A tryptophan on a helix of AF_2433, a putative RNase from Archaeoglobus fulgidus, marked the site addressed by this antibody Fv. Around it lay leucines, charged side chains and a histidine. All structures and binding effects described here were predicted by computation, and none was measured at the bench.

Target sequence: MRRERYLEKIEYIVEALSEIPERVKTPIEVSGVFYNLLTSIESAMDISAMLVKDLGGRVEDDYSNVEMLKELGIIDEELAEGLKKCNGLRNWLVHRYNRVDKELVLSSVEEVKALLLKFIQRVEDVLEKIEP

Starting design: VH: EVQLVQSGAEVKKPGESLKISCKGSGYINFVEIMAWVRQMPGKGLEWMGMIDVNISQARYSPSFQGQVTISADKSITTAYLQWSSLKASDTAMYYCARLDFALEGVYAYWGQGTLVTVSS VL: DIVMTQTPLSSPVTLGQPASISCRSSQSLVDSSGNNWLSWLQQRPGQPPRLLIYKASNRFSGVPDRFSGSGAGTDFTLKISRVEAEDVGVYYCMQDYQESPTFGGGTKVEIK

The predicted pose of the binder on its target:
Amino acid sequence: MRRERYLEKIEYIVEALSEIPERVKTPIEVSGVFYNLLTSIESAMDISAMLVKDLGGRVEDDYSNVEMLKELGIIDEELAEGLKKCNGLRNWLVHRYNRVDKELVLSSVEEVKALLLKFIQRVEDVLEKIEP
Amino acid sequence: EVQLVQSGAEVKKPGESLKISCKGSGYINFVEIMAWVRQMPGKGLEWMGMIDVNISQARYSPSFQGQVTISADKSITTAYLQWSSLKASDTAMYYCARLDFALEGVYAYWGQGTLVTVSS
Amino acid sequence: DIVMTQTPLSSPVTLGQPASISCRSSQSLVDSSGNNWLSWLQQRPGQPPRLLIYKASNRFSGVPDRFSGSGAGTDFTLKISRVEAEDVGVYYCMQDYQESPTFGGGTKVEIK
């Protein structure tokens, strides 16, 4: 039951990241990359909250949930910092200034992908230990 | 931890060109926004503009648009501030600053400053 | 542009006594999520600016707990609960609500 909810989130991230085109030229394509990166980061933050809850921690904001996973030994410091920076980038792009810098999103694609895929692998490893 | 190291002080004459640099240390920053801030002698701070180092895309304060050029070299994580023709009024301390996205894009890190003196 | 007005311009303080610095913005710095995009910077004599407080009240890493920020909207305060010799310098507020940040004129804290 709960494993299926994790897999739904993981599959969403994988699909969203795979839909990002290699070449982006039009404003619509840039907006598509923006949407897929933001929703992938959001899904990763949701997974973090689910793990904190399932491991007996107190669910709080997205940054605190990531920090809790580090404190619980689920993720290392490097991955925790990377995830916090992804979440901060998401919030910066959404909340500040009328003109969103969508080209910044393009420059971040490969690094965000790498961080999220590493996180997903770590989550899958943890789920195998909890619900073999 | 995070370090911003700027190029050394410059003494120039009006009309000369100049390019100063700010090198960021960091192997975990996947997005690099660096800004330049001017402090004229005895005055406060003025944000000049910023650059996304990874794509070399600069944005300028309206007061500095067309007055300077901000550029970058992604391969060494370095931002540049450049004048094609210096004026005496360009005499100032110039700081670079770097956003921390874990703090949602706050200028958390500042370089040591580069003093530029322009005099006849 | 958002105008940032600081008071006082100079704050002479006896060692160990508190200091309080006010910053007022010409527009609200609150976003739709309730965040106040106001930072406090310290510039010691001959040194670069250093971040003290971000988002009005959050202390940056490594900043002593004698520094605190408060306020919302257009009115913000930086407090130093017990001034030490190393706290001498100029303090700036900075709005980061707009794409082009702007700074207050600065407040000089000095030991009398």
């Amino acid at each position: 039951m709960r494993r299926e909810r994790y897999l739904e989130k993981i599959e969403y991230i994988v699909e969203a990241l795979s839909e990002i085109p290699e070449r982006v030229k039009t404003p619509i394509e840039v907006s598509g990359v923006f949407y897929n990166l933001l929703t992938s980061i959001e899904s990763a933050m949701d997974i973090s909250a689910m793990l904190v809850k399932d491991l007996g921690g107190r669910v709080e904001d997205d940054y605190s949930n990531v920090e809790m996973l580090k404190e619980l030994g689920i993720i290392d410091e490097e991955l925790a910092e990377g995830l916090k920076k992804c979440n901060g980038l998401r919030n910066w792009l959404v909340h500040r200034y009328n003109r969103v810098d969508k080209e910044l999103v393009l420059s971040s694609v490969e690094e965000v992908k790498a961080l999220l895929l590493k996180f997903i692998q770590r989550v899958e490893d943890v789920l195998e230990k909890i619900e073999p | 931890e995070v370090q911003l190291v700027q190029s050394g002080a410059e003494v120039k004459k009006p009309g000369e060109s100049l390019k100063i640099s700010c090198k960021g240390s960091g192997y975990i920053n996947f997005v690099e926004i660096m800004a330049w801030v001017r402090q004229m002698p005895g005055k406060g701070l003025e944000w000049m503009g910023m650059i996304d180092v990874n794509i070399s895309q600069a944005r300028y304060s309206p007061s500095f648009q067309g007055q300077v050029t901000i550029s970058a070299d992604k391969s060494i994580t370095t931002a540049y501030l450049q004048w094609s023709s210096l004026k005496a009024s360009d005499t100032a301390m110039y700081y670079c600053a770097r956003l921390d996205f874990a703090l949602e894009g706050v200028y958390a890190y500042w370089g040591q400053g580069t003093l530029v003196t322009v005099s006849s | 542009d958002i105008v940032m007005t600081q008071t006082p311009l100079s704050s002479p303080v006896t060692l160990g006594q508190p200091a309080s610095i006010s910053c007022r913005s010409s527009q609200s710095l609150v976003d739709s999520s309730g965040n106040n995009w106001l930072s406090w910077l310290q510039q010691r004599p001959g040194q670069p600016p250093r971040l003290l407080i971000y988002k009005a009240s959050n202390r940056f890493s490594g900043v002593p707990d004698r520094f605190s920020g408060s306020g919302a909207g257009t009115d913000f305060t930086l407090k130093i609960s017990r001034v030490e010799a190393e706290d001498v310098g100029v303090y700036y507020c900075m709005q980061d609500y707009q794409e082009s940040p702007t700074f207050g004129g600065g407040t000089k804290v000095e030991i009398k």

Numbering runs sequentially along each chain. Binder residues carry the prefix HC (heavy chain) or LC (light chain), and unprefixed residues belong to the target. Initially, HC Phe30 lay among Lys85, Cys86, Leu89, Ser108, Glu111 and Val112, HC Phe101 rested against Leu89 and Trp92, and the light chain reached Arg96. Each design was built from the best so far, called the working design, and compared with it.

The first design, HC R59N with LC Y97W, was computed to be strongly negative for binding. HC Arg59 had formed a salt bridge with Asp101, whereas LC Tyr97 had no stable partner. Removing that charge pair may have been costly, but the variant could not be placed reliably on the target, leaving its contacts unknown.

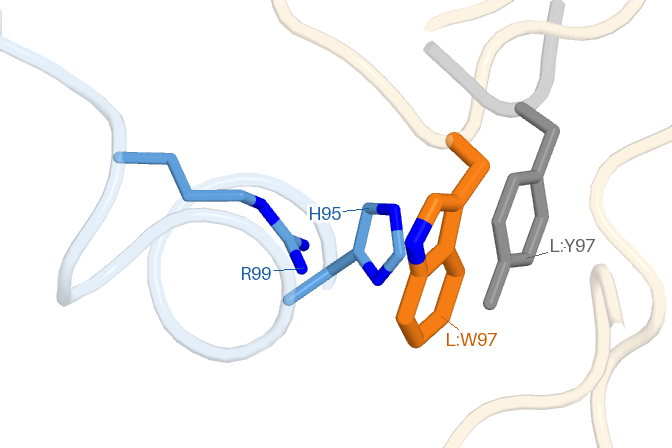
LC Y97W near His95 and Arg99, with the old side chain in gray, the new one in orange and target residues in blue. The close-ups each come from a single predicted structure, whose polar contacts are dashed; the text goes by what most predictions agree on, which may be fewer bonds.

The pair LC W37Q and LC Q98E was predicted to be probably affinity-lowering. Neither original residue had held a consistent contact. LC Gln37 now hydrogen-bonded to Arg96 and LC Glu98 grazed Arg99, while HC Leu99 left Trp92. That lost hydrophobic contact may have outweighed the polar gains.

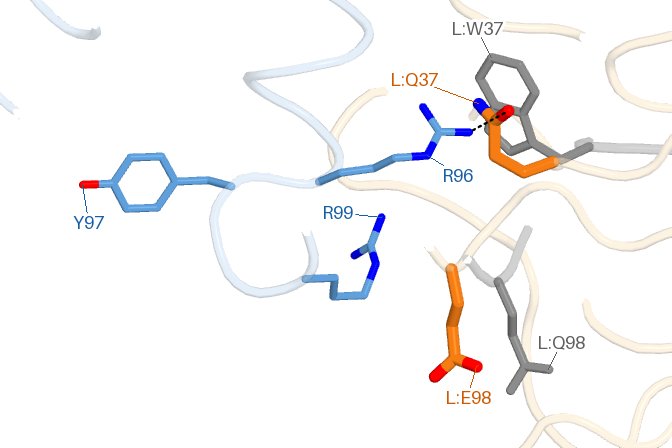
LC W37Q and LC Q98E beside Arg96, Tyr97 and Arg99.

HC D52I with LC D96L was a modelled upgrade to binding and became the working design. In CDR-H2, HC Asp52 had touched Leu104 and hydrogen-bonded to Ser107; isoleucine lay against Glu103 and Leu104. A nonpolar group plausibly suited the leucine and spared the glutamate a like charge. LC Leu96 preserved a backbone hydrogen bond to Arg96, and HC Phe30 exchanged Ser108 for Leu115.

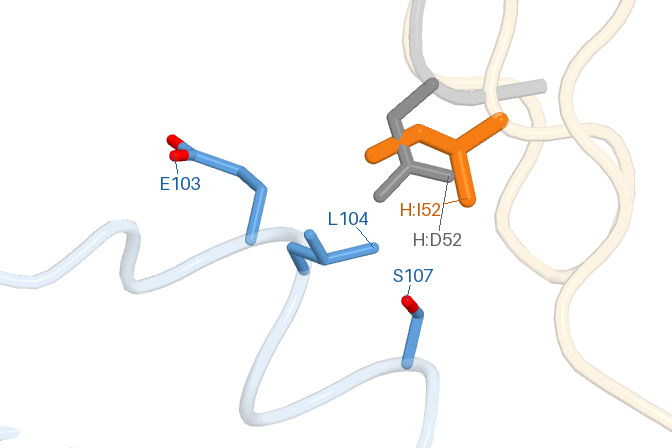
HC D52I with Glu103, Leu104 and Ser107.

The variant combining HC F101I, LC D31L and LC S32W showed reduced predicted binding. The ring of HC Phe101, in CDR-H3, had spanned Lys85, Leu89, Trp92 and Leu104, but isoleucine reached only Leu89 and Trp92. Both light-chain positions left His95, LC Leu31 for Arg96 and Arg99, and LC Trp32 for Tyr97. The missing ring was a likely cause, although it was not tested alone.

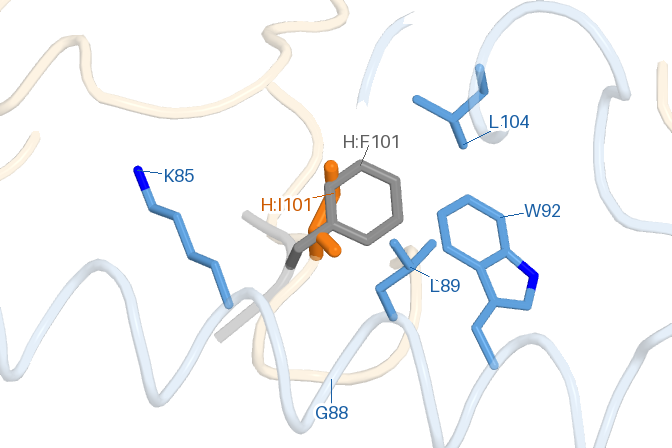
HC F101I among Lys85, Gly88, Leu89, Trp92 and Leu104.

Bearing LC L96D and LC Q98D, the binder was expected to bind about as strongly as before, and the working design stood. LC Asp96 kept the backbone hydrogen bond to Arg96 and added a salt bridge, while LC Asp98 turned a glancing contact with that arginine into a backbone hydrogen bond. The cost of stripping water from the charges may have cancelled their attraction.

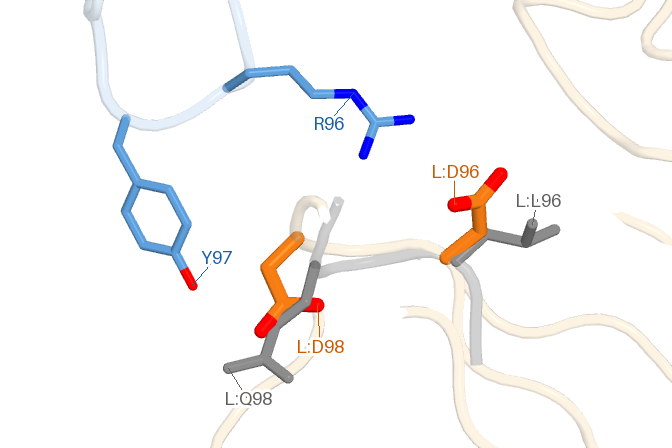
LC L96D and LC Q98D beside Arg96 and Tyr97.

Computed against the working design, LC S33D with LC E99I was negative for binding. LC Ser33 had hydrogen-bonded to His95, whereas aspartate merely brushed Val94. LC Ile99, at a previously unengaged position, met Tyr97 and made a backbone hydrogen bond to Arg96. These gains apparently did not offset losses that extended to the heavy chain, including HC Ala102 against Lys84.

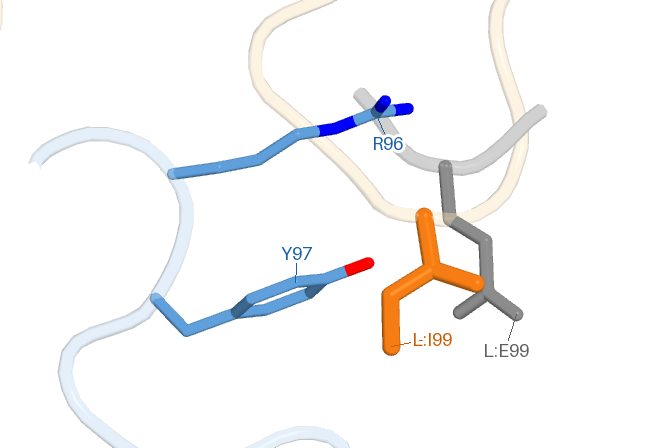
LC E99I with Arg96 and Tyr97.

The combination of HC I52Y, LC D31L and LC S32I was predicted to preserve affinity and was not adopted. HC Tyr52 kept Leu104 but traded packing against Glu103 for a hydrogen bond to Trp92, suggesting room for a larger side chain. LC Leu31 lay against His95 as aspartate had, and LC Ile32 skimmed Val94 where serine had skimmed His95.

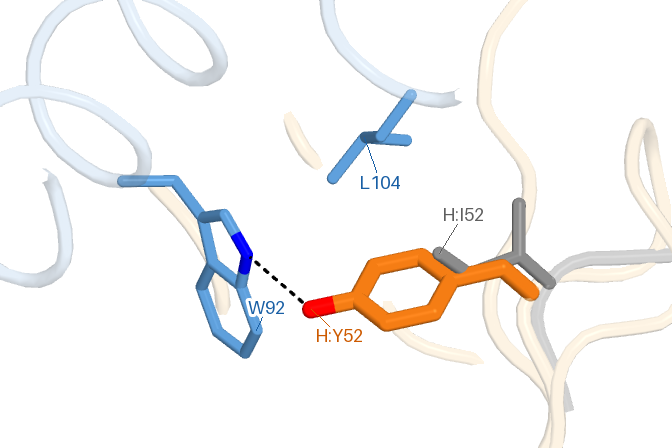
HC I52Y near Trp92 and Leu104, with the old binder laid onto the new pose.

HC F30Q with LC D31F amounted to a downgrade in modelled binding. HC Phe30 had nestled among Lys85, Cys86, Leu89, Val112 and Leu115; glutamine packed only against Glu111. LC Phe31 retained His95 and added Tyr97, which presumably could not compensate for vacating a largely hydrophobic pocket.

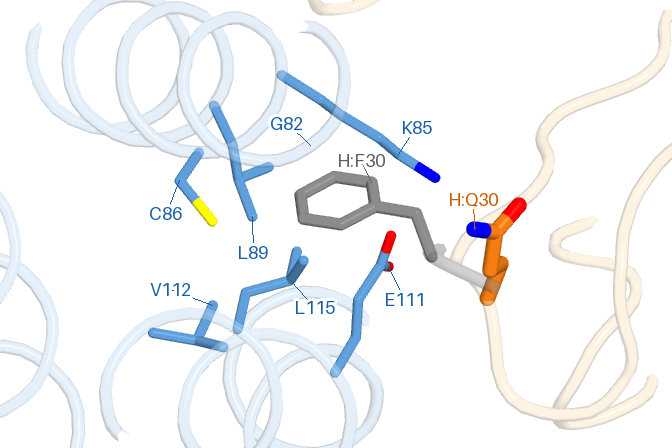
HC F30Q among Lys85, Cys86, Leu89, Glu111, Val112 and Leu115.

The LC W37Q variant showed improved predicted binding and was carried forward. In the working design LC Trp37 had rested on Trp92, whereas glutamine found no lasting partner, and HC Glu104 gained contact with Gly88. These contacts did not readily explain the improvement. The earlier probable setback with this substitution may therefore have reflected LC Q98E or the different background.

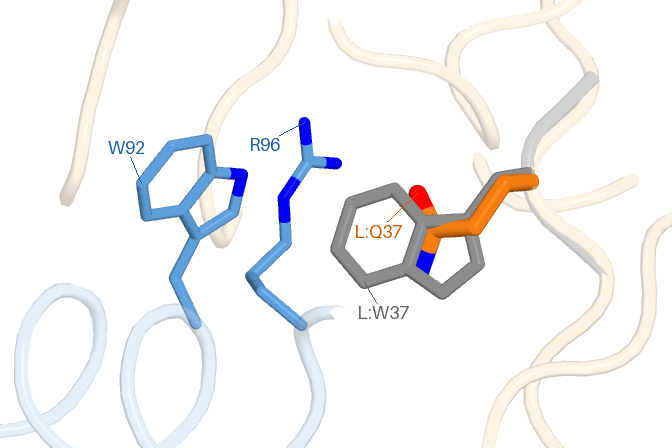
LC W37Q beside Trp92 and Arg96.

With LC Y97W alone, the binder was expected to bind with essentially unchanged strength, and the substitution was not kept. LC Tyr97 had only grazed Arg96 and the target's Tyr97; the larger indole lay against Arg96 without evident benefit. This tolerance pointed to HC R59N as the likelier source of the first design's large loss.

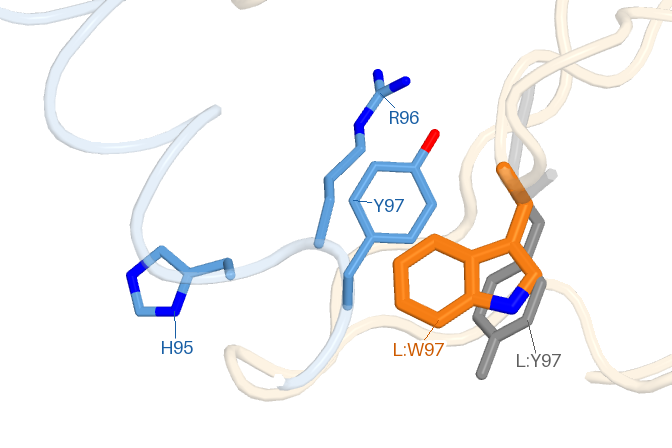
LC Y97W with the target's His95, Arg96 and Tyr97.

The computed effect of HC I28T with LC S100P on binding was negative. HC Thr28 hydrogen-bonded to Lys85 where isoleucine had made no stable contact, and neither LC Ser100 nor LC Pro100 engaged the target. Proline may have distorted CDR-L3, but packing by HC Val31 and HC Ile55 was also lost, so the cause remained unresolved.

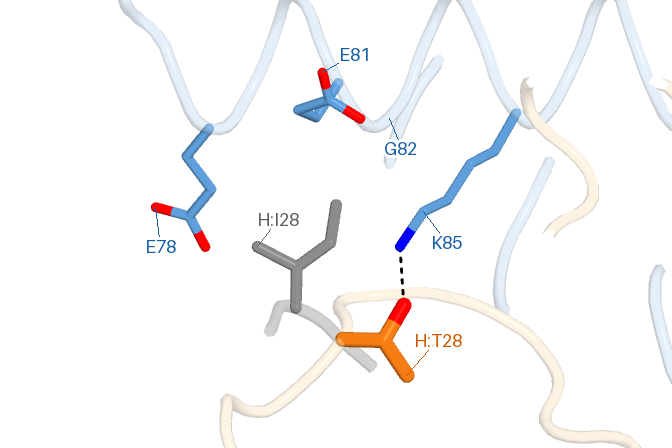
HC I28T near Glu78, Glu81, Gly82 and Lys85.

HC Q57H with LC D31L was predicted to be slightly affinity-enhancing, and both entered the working design. HC His57 lay against Glu103, as glutamine had. LC Leu31 kept the aspartate's contact with His95 and extended to Arg96, a modest addition of packing that could account for the small gain.

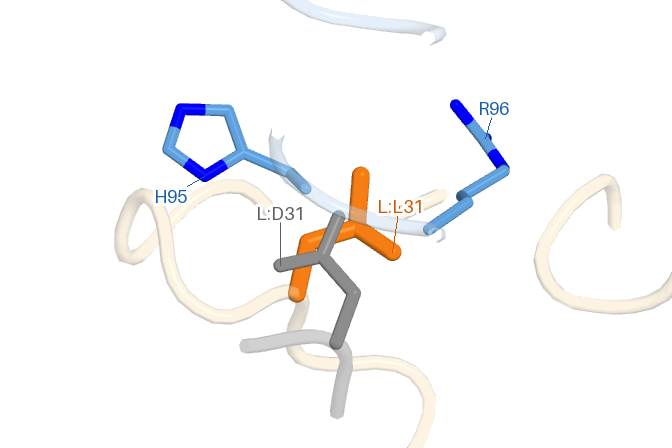
LC D31L beside His95 and Arg96.

Together, HC H57Q, HC E104D and LC S33D were neutral for modelled binding and were set aside. The shorter HC Asp104 preserved hydrogen bonds to Tyr63 and Asn91, although it no longer packed against the latter. HC Gln57 stayed on Glu103 and LC Asp33 on His95, consistent with so little change.

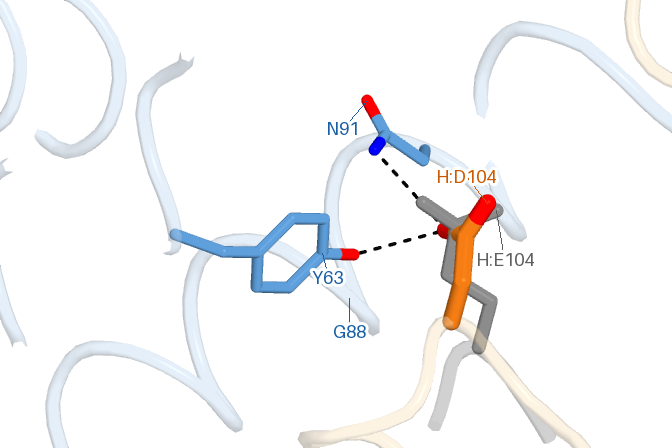
HC E104D with Tyr63, Gly88 and Asn91.

The variant carrying HC N29M, HC D100S and HC F101V showed reduced predicted binding. HC Asn29 and HC Asp100 had been marginal contacts, and their replacements did no more. HC Val101 retained only Leu89, giving up Lys85, Trp92 and Leu104. As with isoleucine, a small branched side chain seemed unable to replace the broad aromatic face.

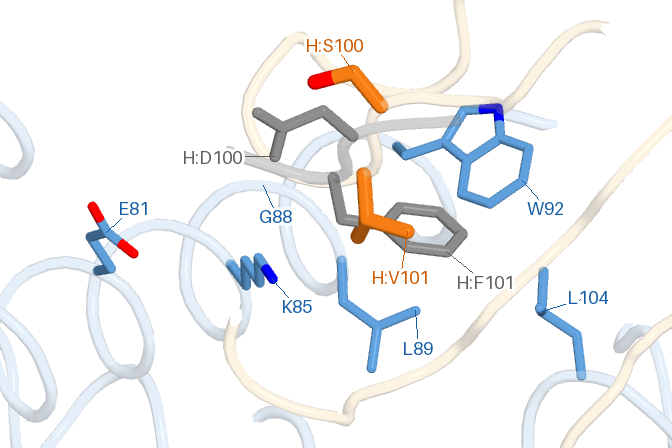
HC F101V and HC D100S among Glu81, Lys85, Leu89, Trp92 and Leu104.

Bearing HC H57A, HC E104D and LC Y97L, the binder was expected to bind more strongly and became the working design. HC Ala57 still touched Glu103, and HC Asp104 kept the hydrogen bonds to Tyr63 and Asn91. LC Leu97 converted a fleeting contact with Arg96 into a backbone hydrogen bond. HC Leu99 also met Trp92 and HC Phe101 reached Gly88, suggesting closer seating of CDR-H3, though no single substitution could be credited.

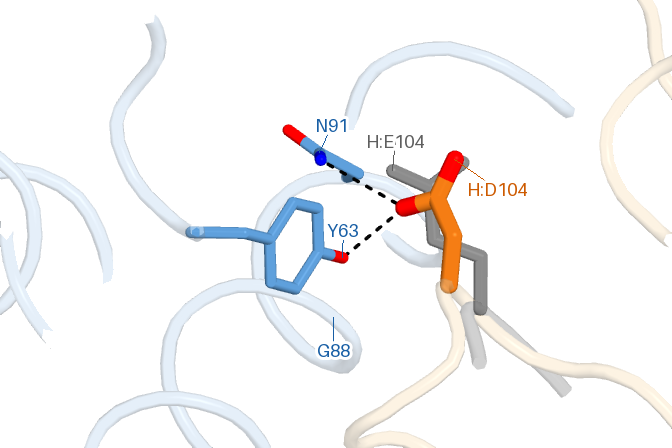
HC E104D beside Tyr63, Gly88 and Asn91.

HC D104E with LC S33G was computed to be negative for binding. HC Glu104 kept its hydrogen bonds and regained packing against Asn91, while LC Gly33 made a backbone hydrogen bond to His95, which serine had only brushed. However, HC Leu99 lost Trp92, HC Ile52 lost Leu104 and HC Ala57 lost Glu103. Either the longer acid or the more flexible loop may have unsettled the fit.

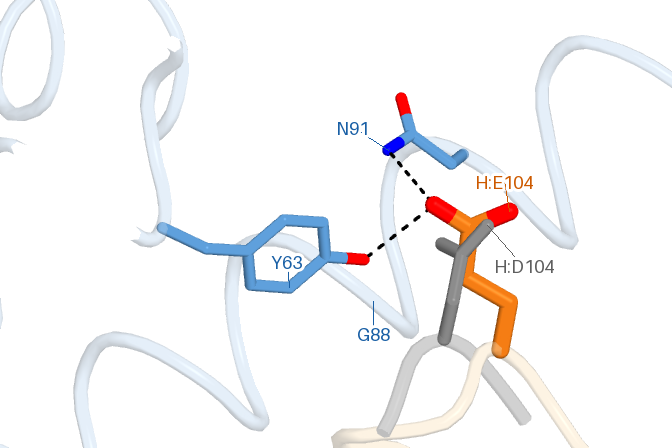
HC D104E with Tyr63, Gly88 and Asn91.

The set HC N29K, HC N54H and HC A102W was predicted to lower affinity sharply. HC Lys29 remained peripheral, and HC His54 hydrogen-bonded to Ser107, which asparagine had scarcely reached. HC Ala102 had fitted against Lys84 and Lys85, whereas tryptophan lay against Glu81 and Lys85. Its bulk may have displaced the binder, since HC Ile52 lost Leu104 and HC Ala57 lost Glu103, but the accompanying substitutions could also have contributed.

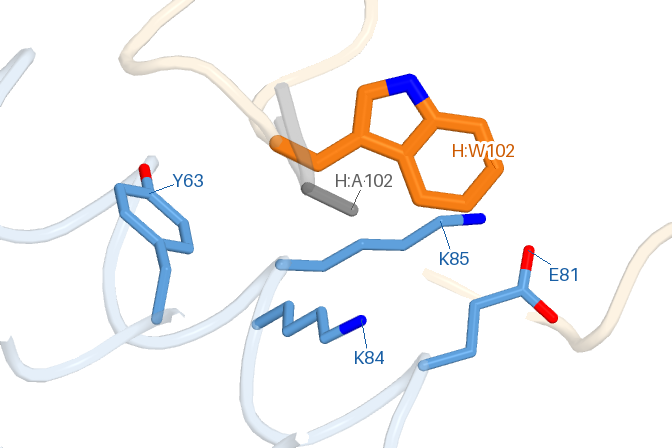
HC A102W near Tyr63, Glu81, Lys84 and Lys85.

The best design overall thus carried HC D52I, Q57A and E104D, together with LC D31L, W37Q, D96L and Y97L. Its predicted binding was far better than that of the starting design, and its interface was modelled with confidence.

Final design: VH: EVQLVQSGAEVKKPGESLKISCKGSGYINFVEIMAWVRQMPGKGLEWMGMIIVNISAARYSPSFQGQVTISADKSITTAYLQWSSLKASDTAMYYCARLDFALDGVYAYWGQGTLVTVSS VL: DIVMTQTPLSSPVTLGQPASISCRSSQSLVLSSGNNQLSWLQQRPGQPPRLLIYKASNRFSGVPDRFSGSGAGTDFTLKISRVEAEDVGVYYCMQLLQESPTFGGGTKVEIK

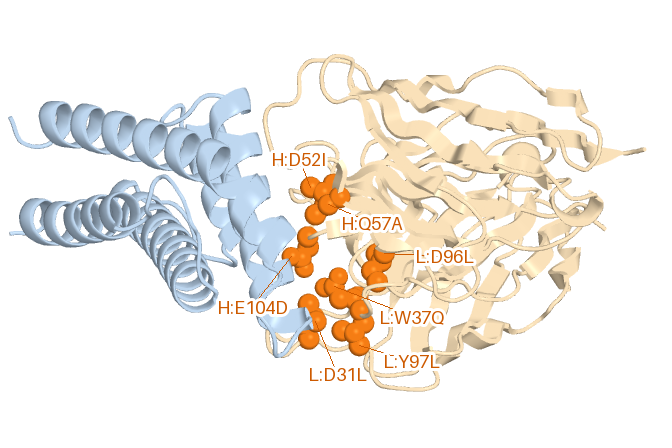
The whole final complex, with the target in pale blue, the binder in pale orange and side chains that differ from the start as orange spheres.

The predictions favored a binder anchored by aromatic rings, with HC Phe30 in the pocket lined by Leu89, Val112 and Leu115, and HC Phe101 across Leu89, Trp92 and Leu104. Around these they favored a largely nonpolar side chain at HC 52 against Leu104, a positive HC Arg59 facing Asp101 and Glu103, a small HC Ala102, and an acid at HC 104, perhaps preferably aspartate, for Tyr63 and Asn91. The light chain served best with LC Leu31 against His95, glutamine rather than tryptophan at LC 37, and backbone hydrogen bonds from LC 96 and LC 97 to Arg96, where added negative charge brought no predicted gain. The changes to avoid, each inferred from designs with several substitutions, were replacing either ring with a smaller or polar group, removing the charge of HC Arg59, and crowding HC 102.